Client: What surface of the target does this binder cover?

Consultant: A mostly helical patch of hydrophobic side chains, bordered by lysines and aspartates, on a HEAT repeat domain-containing protein from Bacillaceae, possibly just one domain of it. Every structure and outcome we discuss is computed rather than measured.

Client: Here is the target: MIVDGLGKFKDKKVIPVLVGLLEDKDVQGHALSALSKFKEPELITYIKPFVNHEITWIRYIAKRAISKLKKLSKE

And here is the starting minibinder, 91 residues long: QSLSEVLSELLRVLDQYPGNAFAQAAAAMLLVNLSEAEEKGEEKKERKLMEVAEEAIRVASVPPTSDEERAEQRREFMRLARKTDRILDQQ

In silico complex, binder last:
């Protein structure tokens, strides 16, 4: 089975796994980076706490992801 | 090995290691970024990510039998996650 873009497998396994990994300090930045690639406005709730994260690149990913997702939900 | 087969095996890694944050992070990152690279036609990035994915699949294929082997496996998955980040950070 060929995966056609991010949307085809996001609801089956990957998104719930990534959301759970946000709780792990060792991998939360990696999980956030991967999660930011999904076009799913519901994810804003999970990403929002990271806009004030102590690490700069994590804050950047979170802010950019939320900006993109808000555009999708307001359209 | 084809992209479709690699993606399927990465999904299997997520099922194999439900309590291993490093294995799940590495597999999930590779799934997401391989799919994006293919969608965007980024052939060179896709090839590099495929190499990392095949390595991650090999690491996952050997179940650890001791605490030391589990720790070594976690270090391998963490190394692969960082390697993925480096590939993505090339601009």
């Amino acid at each position: 089975m060929i995966v056609d873009g991010l949307g085809k497998f996001k609801d089956k396994k990957v998104i719930p796994v990534l959301v759970g990994l946000l709780e792990d300090k060792d991998v939360q930045g990696h999980a956030l980076s991967a999660l930011s690639k999904f076009k799913e406005p519901e994810l804003i709730t999970y990403i929002k706490p990271f806009v004030n994260h102590e690490i700069t690149w994590i804050r950047y990913i979170a802010k950019r992801a939320i900006s993109k997702l808000k555009k999708l939900s307001k359209e | 090995q084809s992209l479709s087969e690699v993606l399927s095996e990465l999904l299997r890694v997520l099922d194999q290691y439900p309590g291993n944050a490093f294995a799940q992070a590495a597999a999930a990152m590779l799934l997401v970024n391989l799919s994006e690279a293919e969608e965007k036609g980024e052939e060179k990035k896709e090839r590099k990510l495929m190499e990392v994915a095949e390595e991650a699949i090999r690491v996952a294929s050997v179940p650890p039998t001791s605490d030391e082997e589990r720790a070594e496996q976690r270090r391998e998955f963490m190394r692969l996650a960082r390697k993925t980040d480096r590939i993505l950070d090339q601009q």

How do they meet?

Consultant: The binder's second helix lies across target L6, L18, V27, H30 and K37. Its first helix reaches target K13, and its fourth reaches target H30. We compare each mutant with the parent sequence, meaning the best design so far.

Client: Suppose the binder carries L11→M/A25→V/E39→R. Does it become a poorer binder?

Consultant: No, a better one is predicted, and this becomes the parent sequence. In the second helix, A25 touches only target V27, whereas valine also reaches L21, H30 and A31, apparently filling a hollow. Binder M11 adds target F9 alongside K13. Binder R39 sits near the like-charged target K39, and binder E36 loses its salt bridge to target K37. This mutant alone cannot apportion the credit.

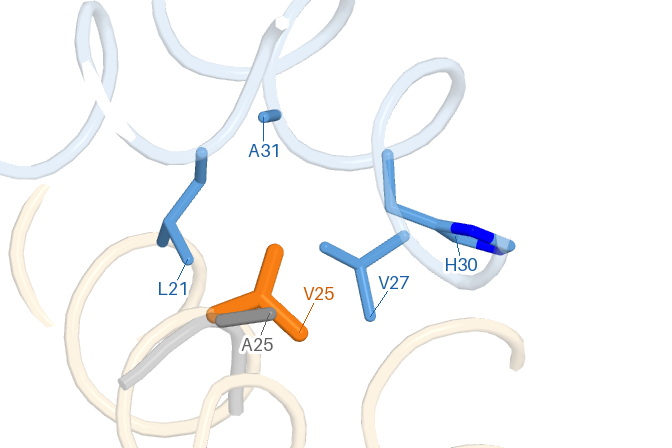
Binder A25→V, with the old side chain gray, the new one orange, and target L21, V27, H30 and A31 blue. The close-ups each come from a single predicted structure, whose polar contacts are dashed; a bond that most other predictions lack is treated as absent in the text.

Client: Can you tell me whether M11→F improves or worsens binding?

Consultant: It greatly worsens predicted binding. This first-helix position keeps target K13 but trades F9 for K10, and binder L7 and S35 lose their contacts. The rigid ring probably cannot settle where flexible methionine does.

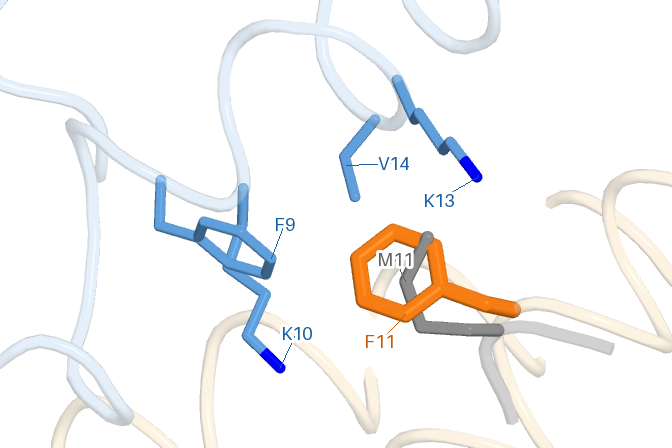
Binder M11→F, with target F9, K10, K13 and V14.

Client: Summarise the binding consequence of Q24→R.

Consultant: Greatly reduced binding is predicted. Binder Q24, in the second helix, rests against target V17, while the mutant cannot be placed reliably on the target. A longer, charged side chain may suit that hydrophobic spot poorly, but there are no dependable new contacts to confirm it.

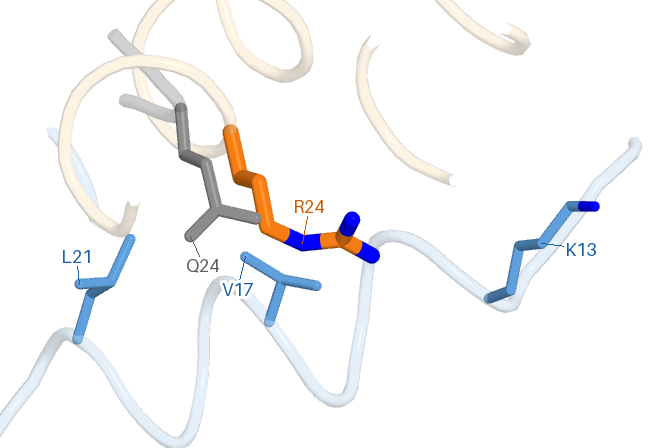
Binder Q24→R, with target K13, V17 and L21.

Client: Suppose L14→W/Q24→M/V25→I is present. Is the binder poorer?

Consultant: Yes, far poorer in the prediction. In the parent sequence, binder L14 lies against target V14 and V17, Q24 against target V17, and V25 in its hollow. The mutant has no trustworthy bound arrangement. Added bulk may crowd the interface, though no single mutation can be blamed.

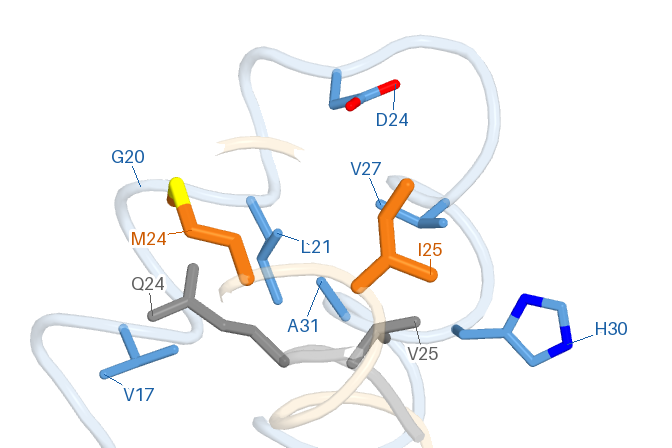
Binder V25→I and Q24→M, with target V17, L21, V27, H30 and A31.

Client: Does L31→G improve or worsen binding?

Consultant: It worsens modelled binding severely. Binder L31 only grazes target K10 and V14, yet without it the binder's placement becomes uncertain. Those light contacts hardly explain the loss. Glycine may destabilise the middle of the second helix or remove packing within the binder.

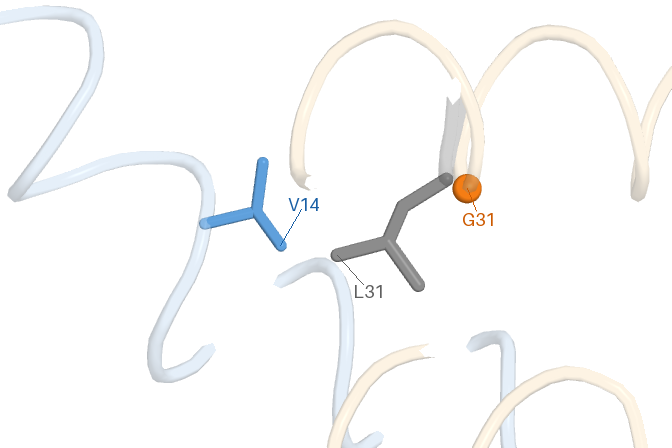
Binder L31→G laid onto the parent sequence's pose, with target V14.

Client: What is the binding consequence of reverting with V25→A?

Consultant: Much weaker predicted binding. Alanine keeps target V27 but gives up L21, H30 and A31. This isolates one of the earlier mutations and supports the idea that valine's extra methyl groups matter because they fill the hollow.

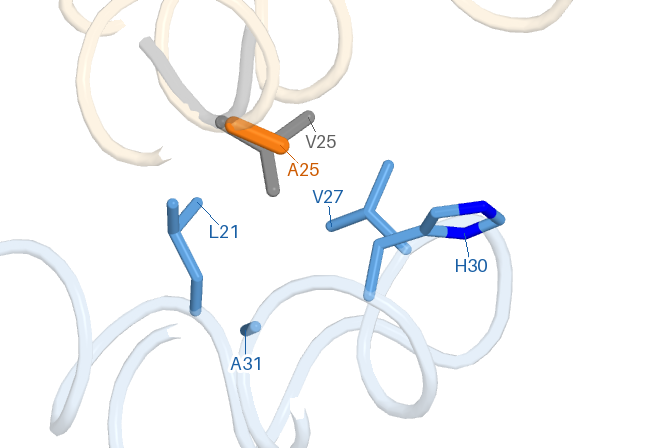
Binder V25→A, with target L21, V27, H30 and A31.

Client: With S35→G, would this be a poorer binder?

Consultant: No, it is expected to be about as good as before. Binder S35 leans on target K10, and glycine makes no lasting contact, so that interaction seems dispensable. The parent sequence keeps serine.

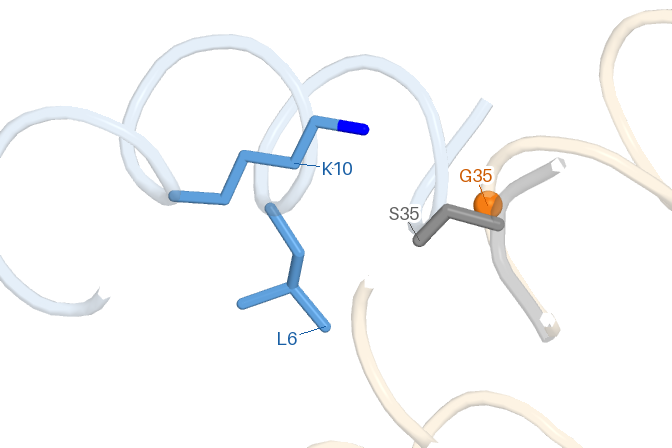
Binder S35→G, with target L6 and K10.

Client: Can you tell me whether V25→W helps or harms binding?

Consultant: It harms predicted binding. Of valine's target partners, tryptophan retains only H30. The binder shifts, with its M29 moving from target H30 to A34 and its V32 leaving target K37. Alanine appears too small for the hollow, and tryptophan too large.

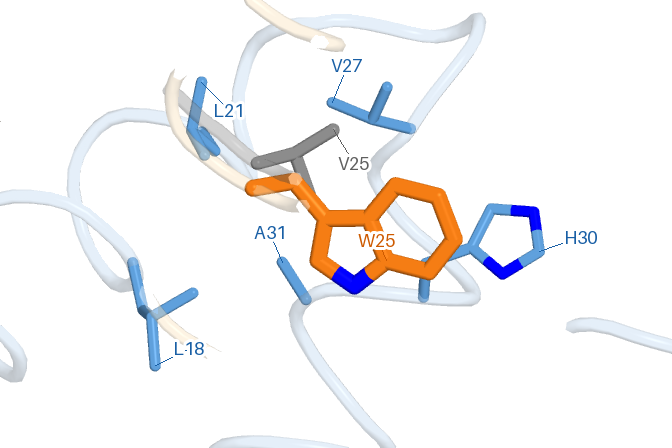
Binder V25→W, with target L18, L21, V27, H30 and A31.

Client: Summarise what L31→Y does to binding.

Consultant: Reduced binding, as computed. Tyrosine presses against target K10, D11 and V14, where leucine makes only glancing contact, but binder L7 loses target L6 and binder S35 loses target K10. Extra contact at one position may come at its neighbours' expense.

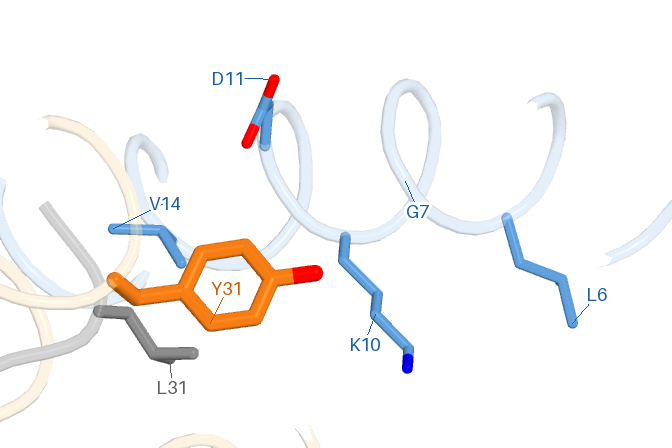
Binder L31→Y, with target L6, G7, K10, D11 and V14.

Client: Suppose the mutant is S4→G/F22→M/S35→Q. Does it bind more poorly?

Consultant: Yes, according to the prediction. Binder position 4 has no stable target contact either way. Position 22 keeps target V27 but swaps D26 for H30, and position 35 moves from target K10 to L6. Meanwhile binder M29 loses target H30, and binder V32 loses target K37. Those losses may matter, but I cannot assign them to one mutation.

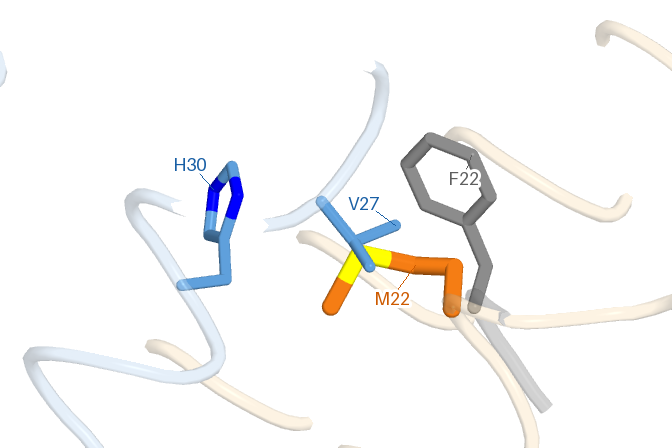
Binder F22→M, with the old binder laid onto the new pose beside target V27 and H30.

Client: Does A28→V improve or worsen binding?

Consultant: It worsens computed binding. Both side chains sit against target L18, so the larger one gains no new partner, and binder S35 loses target K10. Space there is probably tight, and valine also favors a helix less than alanine does.

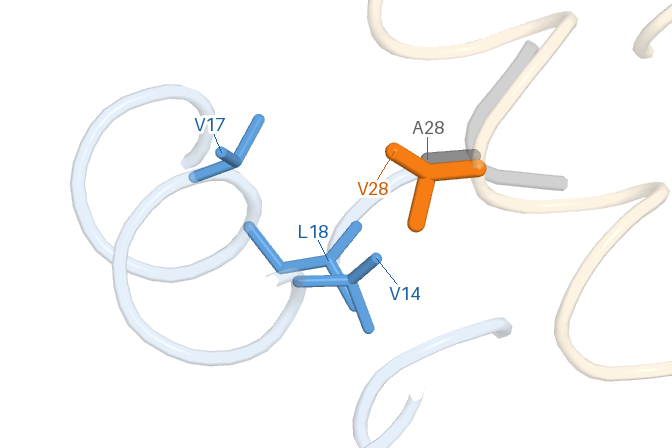
Binder A28→V, with target V14, V17 and L18.

Client: Sum up the effect of M29→N on binding.

Consultant: Weaker binding is expected. Binder M29 lies against the ring of target H30, whereas asparagine merely brushes target A34 and K37. A short polar side chain seems unable to replace methionine's long, nonpolar reach.

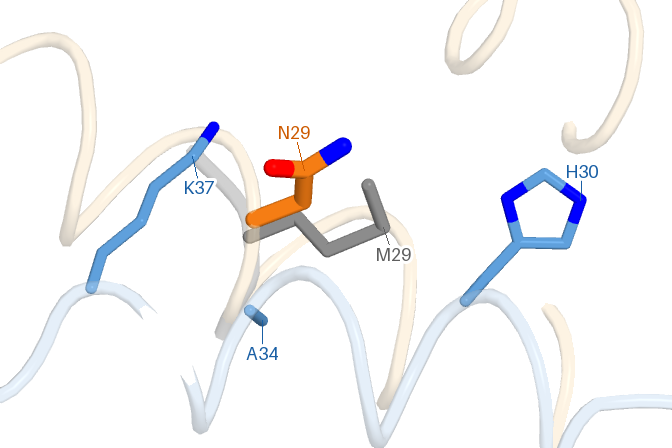
Binder M29→N, with target H30, A34 and K37.

Client: Would L14→I/A21→S/F22→M make a poorer binder?

Consultant: No, predicted binding is about the same, and the parent sequence stays. Binder S21 adds a hydrogen bond to target D24, and salt bridges appear from binder E36 and R74 to target K37 and D26. However, binder positions 14, 22 and 78 lose target V14, D26 and H30, respectively. The gains and losses may cancel.

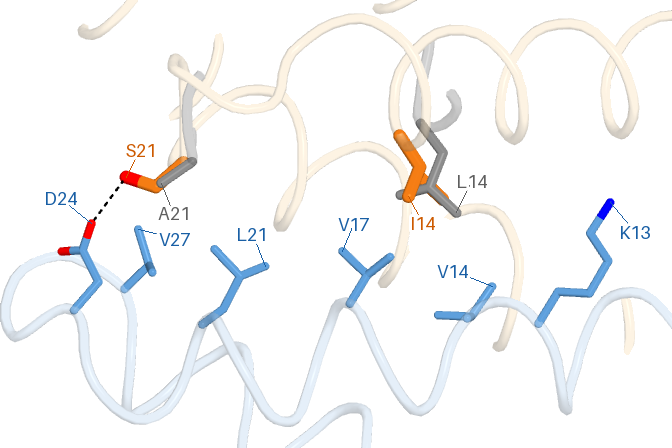
Binder A21→S and L14→I, with target V14, V17, D24 and V27.

Client: Can you tell me whether M29→V improves or worsens binding?

Consultant: It worsens it sharply in the prediction. Valine meets target A34 instead of H30. Since asparagine also loses H30, I infer that this position needs enough length to reach the histidine, and that being hydrophobic is not sufficient.

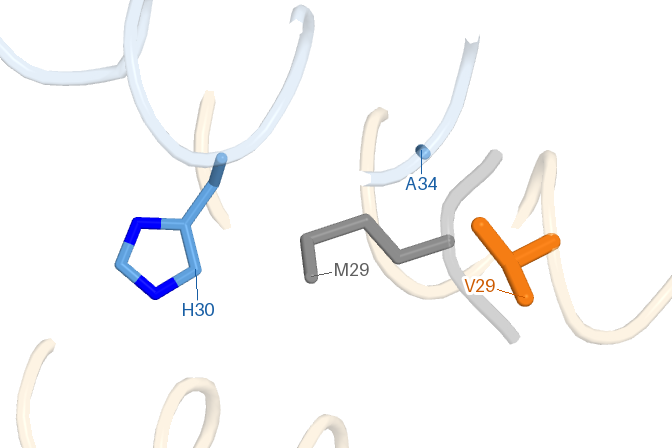
Binder M29→V, with target H30 and A34.

Client: Summarise the binding consequence of A21→D/F22→M/D85→S.

Consultant: Greatly reduced predicted binding. In the parent sequence, binder A21 touches target V27, F22 covers target D26 and V27, and D85 in the fourth helix hydrogen-bonds to target S33. The mutant finds no convincing position. Its new aspartate could be repelled by target D24 and D26, though the other mutations may contribute.

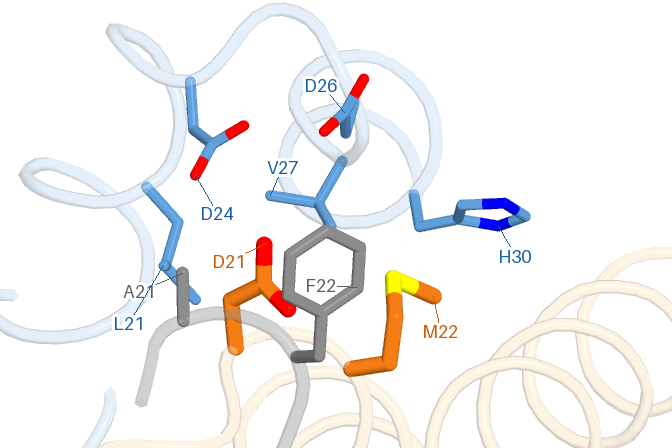
Binder A21→D and F22→M, with target L21, D24, D26, V27 and H30.

Client: Suppose A21→S is present alone. Is the binder poorer?

Consultant: No, it is predicted to be better, and it becomes the parent sequence. Serine keeps alanine's contact with target V27, while also resting against target D24 and hydrogen-bonding to it. A small hydroxyl group seems well suited to this acidic loop. That suggests L14→I/F22→M offsets the benefit in the combined mutant.

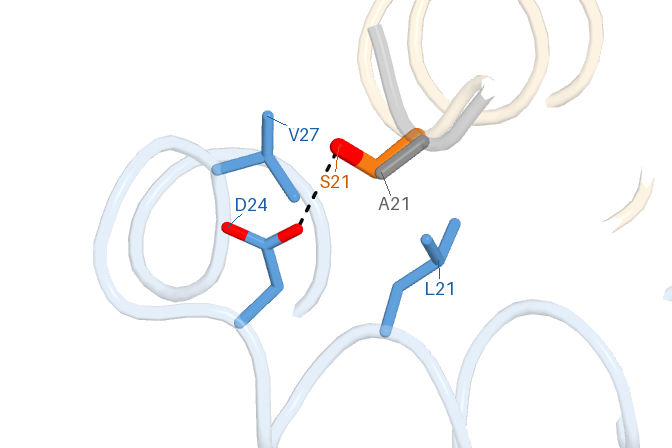
Binder A21→S, with target L21, D24 and V27.

Client: Does E36→L improve or worsen binding?

Consultant: It greatly improves predicted binding and joins the parent sequence. Binder E36, late in the second helix, only skims target K37, whereas leucine nestles against both K37 and L6. Lysine has a long hydrocarbon stem, which probably forms a nonpolar surface with L6. Binder R39 also loses its close approach to target K39, and binder L14 loses target V14.

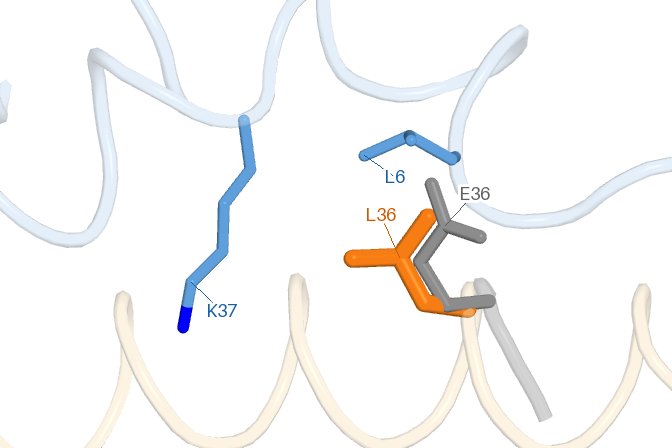
Binder E36→L, with target L6 and K37.

Client: What is the binding consequence of L7→K?

Consultant: Much weaker binding is predicted. Neither side chain at this first-helix position holds a contact with the target, so direct contacts do not explain it. In the binder's fourth helix, D85 loses its salt bridge to target K37, and L88 loses its packing there. Leucine may support the binder's own helical bundle in a way that charged lysine cannot.

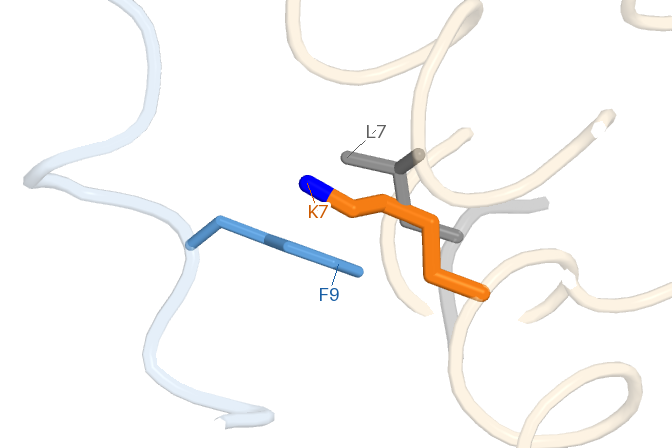
Binder L7→K, with target F9.

Client: Which design is best overall?

Consultant: The one carrying L11→M/A21→S/A25→V/E36→L/E39→R. It is predicted to bind far better than the starting design, with a confidently modelled interface.

Its sequence is: QSLSEVLSELMRVLDQYPGNSFAQVAAAMLLVNLSLAERKGEEKKERKLMEVAEEAIRVASVPPTSDEERAEQRREFMRLARKTDRILDQQ

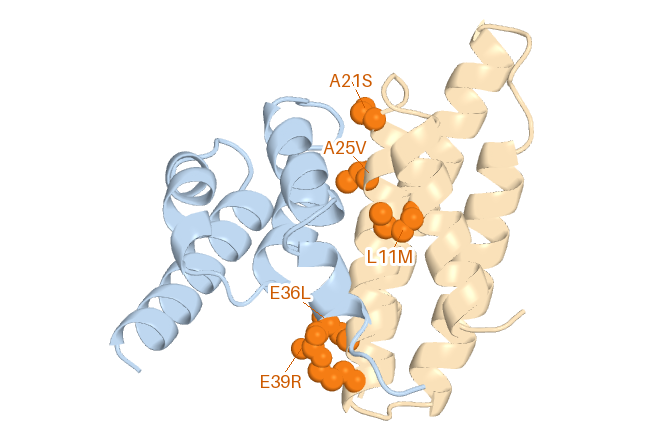
The whole final complex, with the target pale blue, the binder pale orange, and side chains that differ from the start as orange spheres.

Client: So what does this target want from a binder?

Consultant: The predictions favor a closely fitted second helix. That means valine at binder position 25 among target L21, V27, H30 and A31, a small alanine at 28 against target L18, and a long methionine at 29 reaching target H30. At one end, they favor serine at 21 to hydrogen-bond with target D24. At the other, they favor leucine at 36, joining binder V32 against target L6 and K37.

Around that core, they prefer methionine to phenylalanine at binder position 11, glutamine to arginine at 24, and leucine to glycine or tyrosine at 31. Binder D15 and D85 form modelled salt bridges with target K13 and K37, though no mutant isolates their value, while position 35 tolerates glycine.

The predictions argue against underfilling or overfilling binder position 25, enlarging 28, shortening 29 and, less certainly, placing an acid at 21. They also disfavor lysine at 7, a position that matters even without a steady target contact.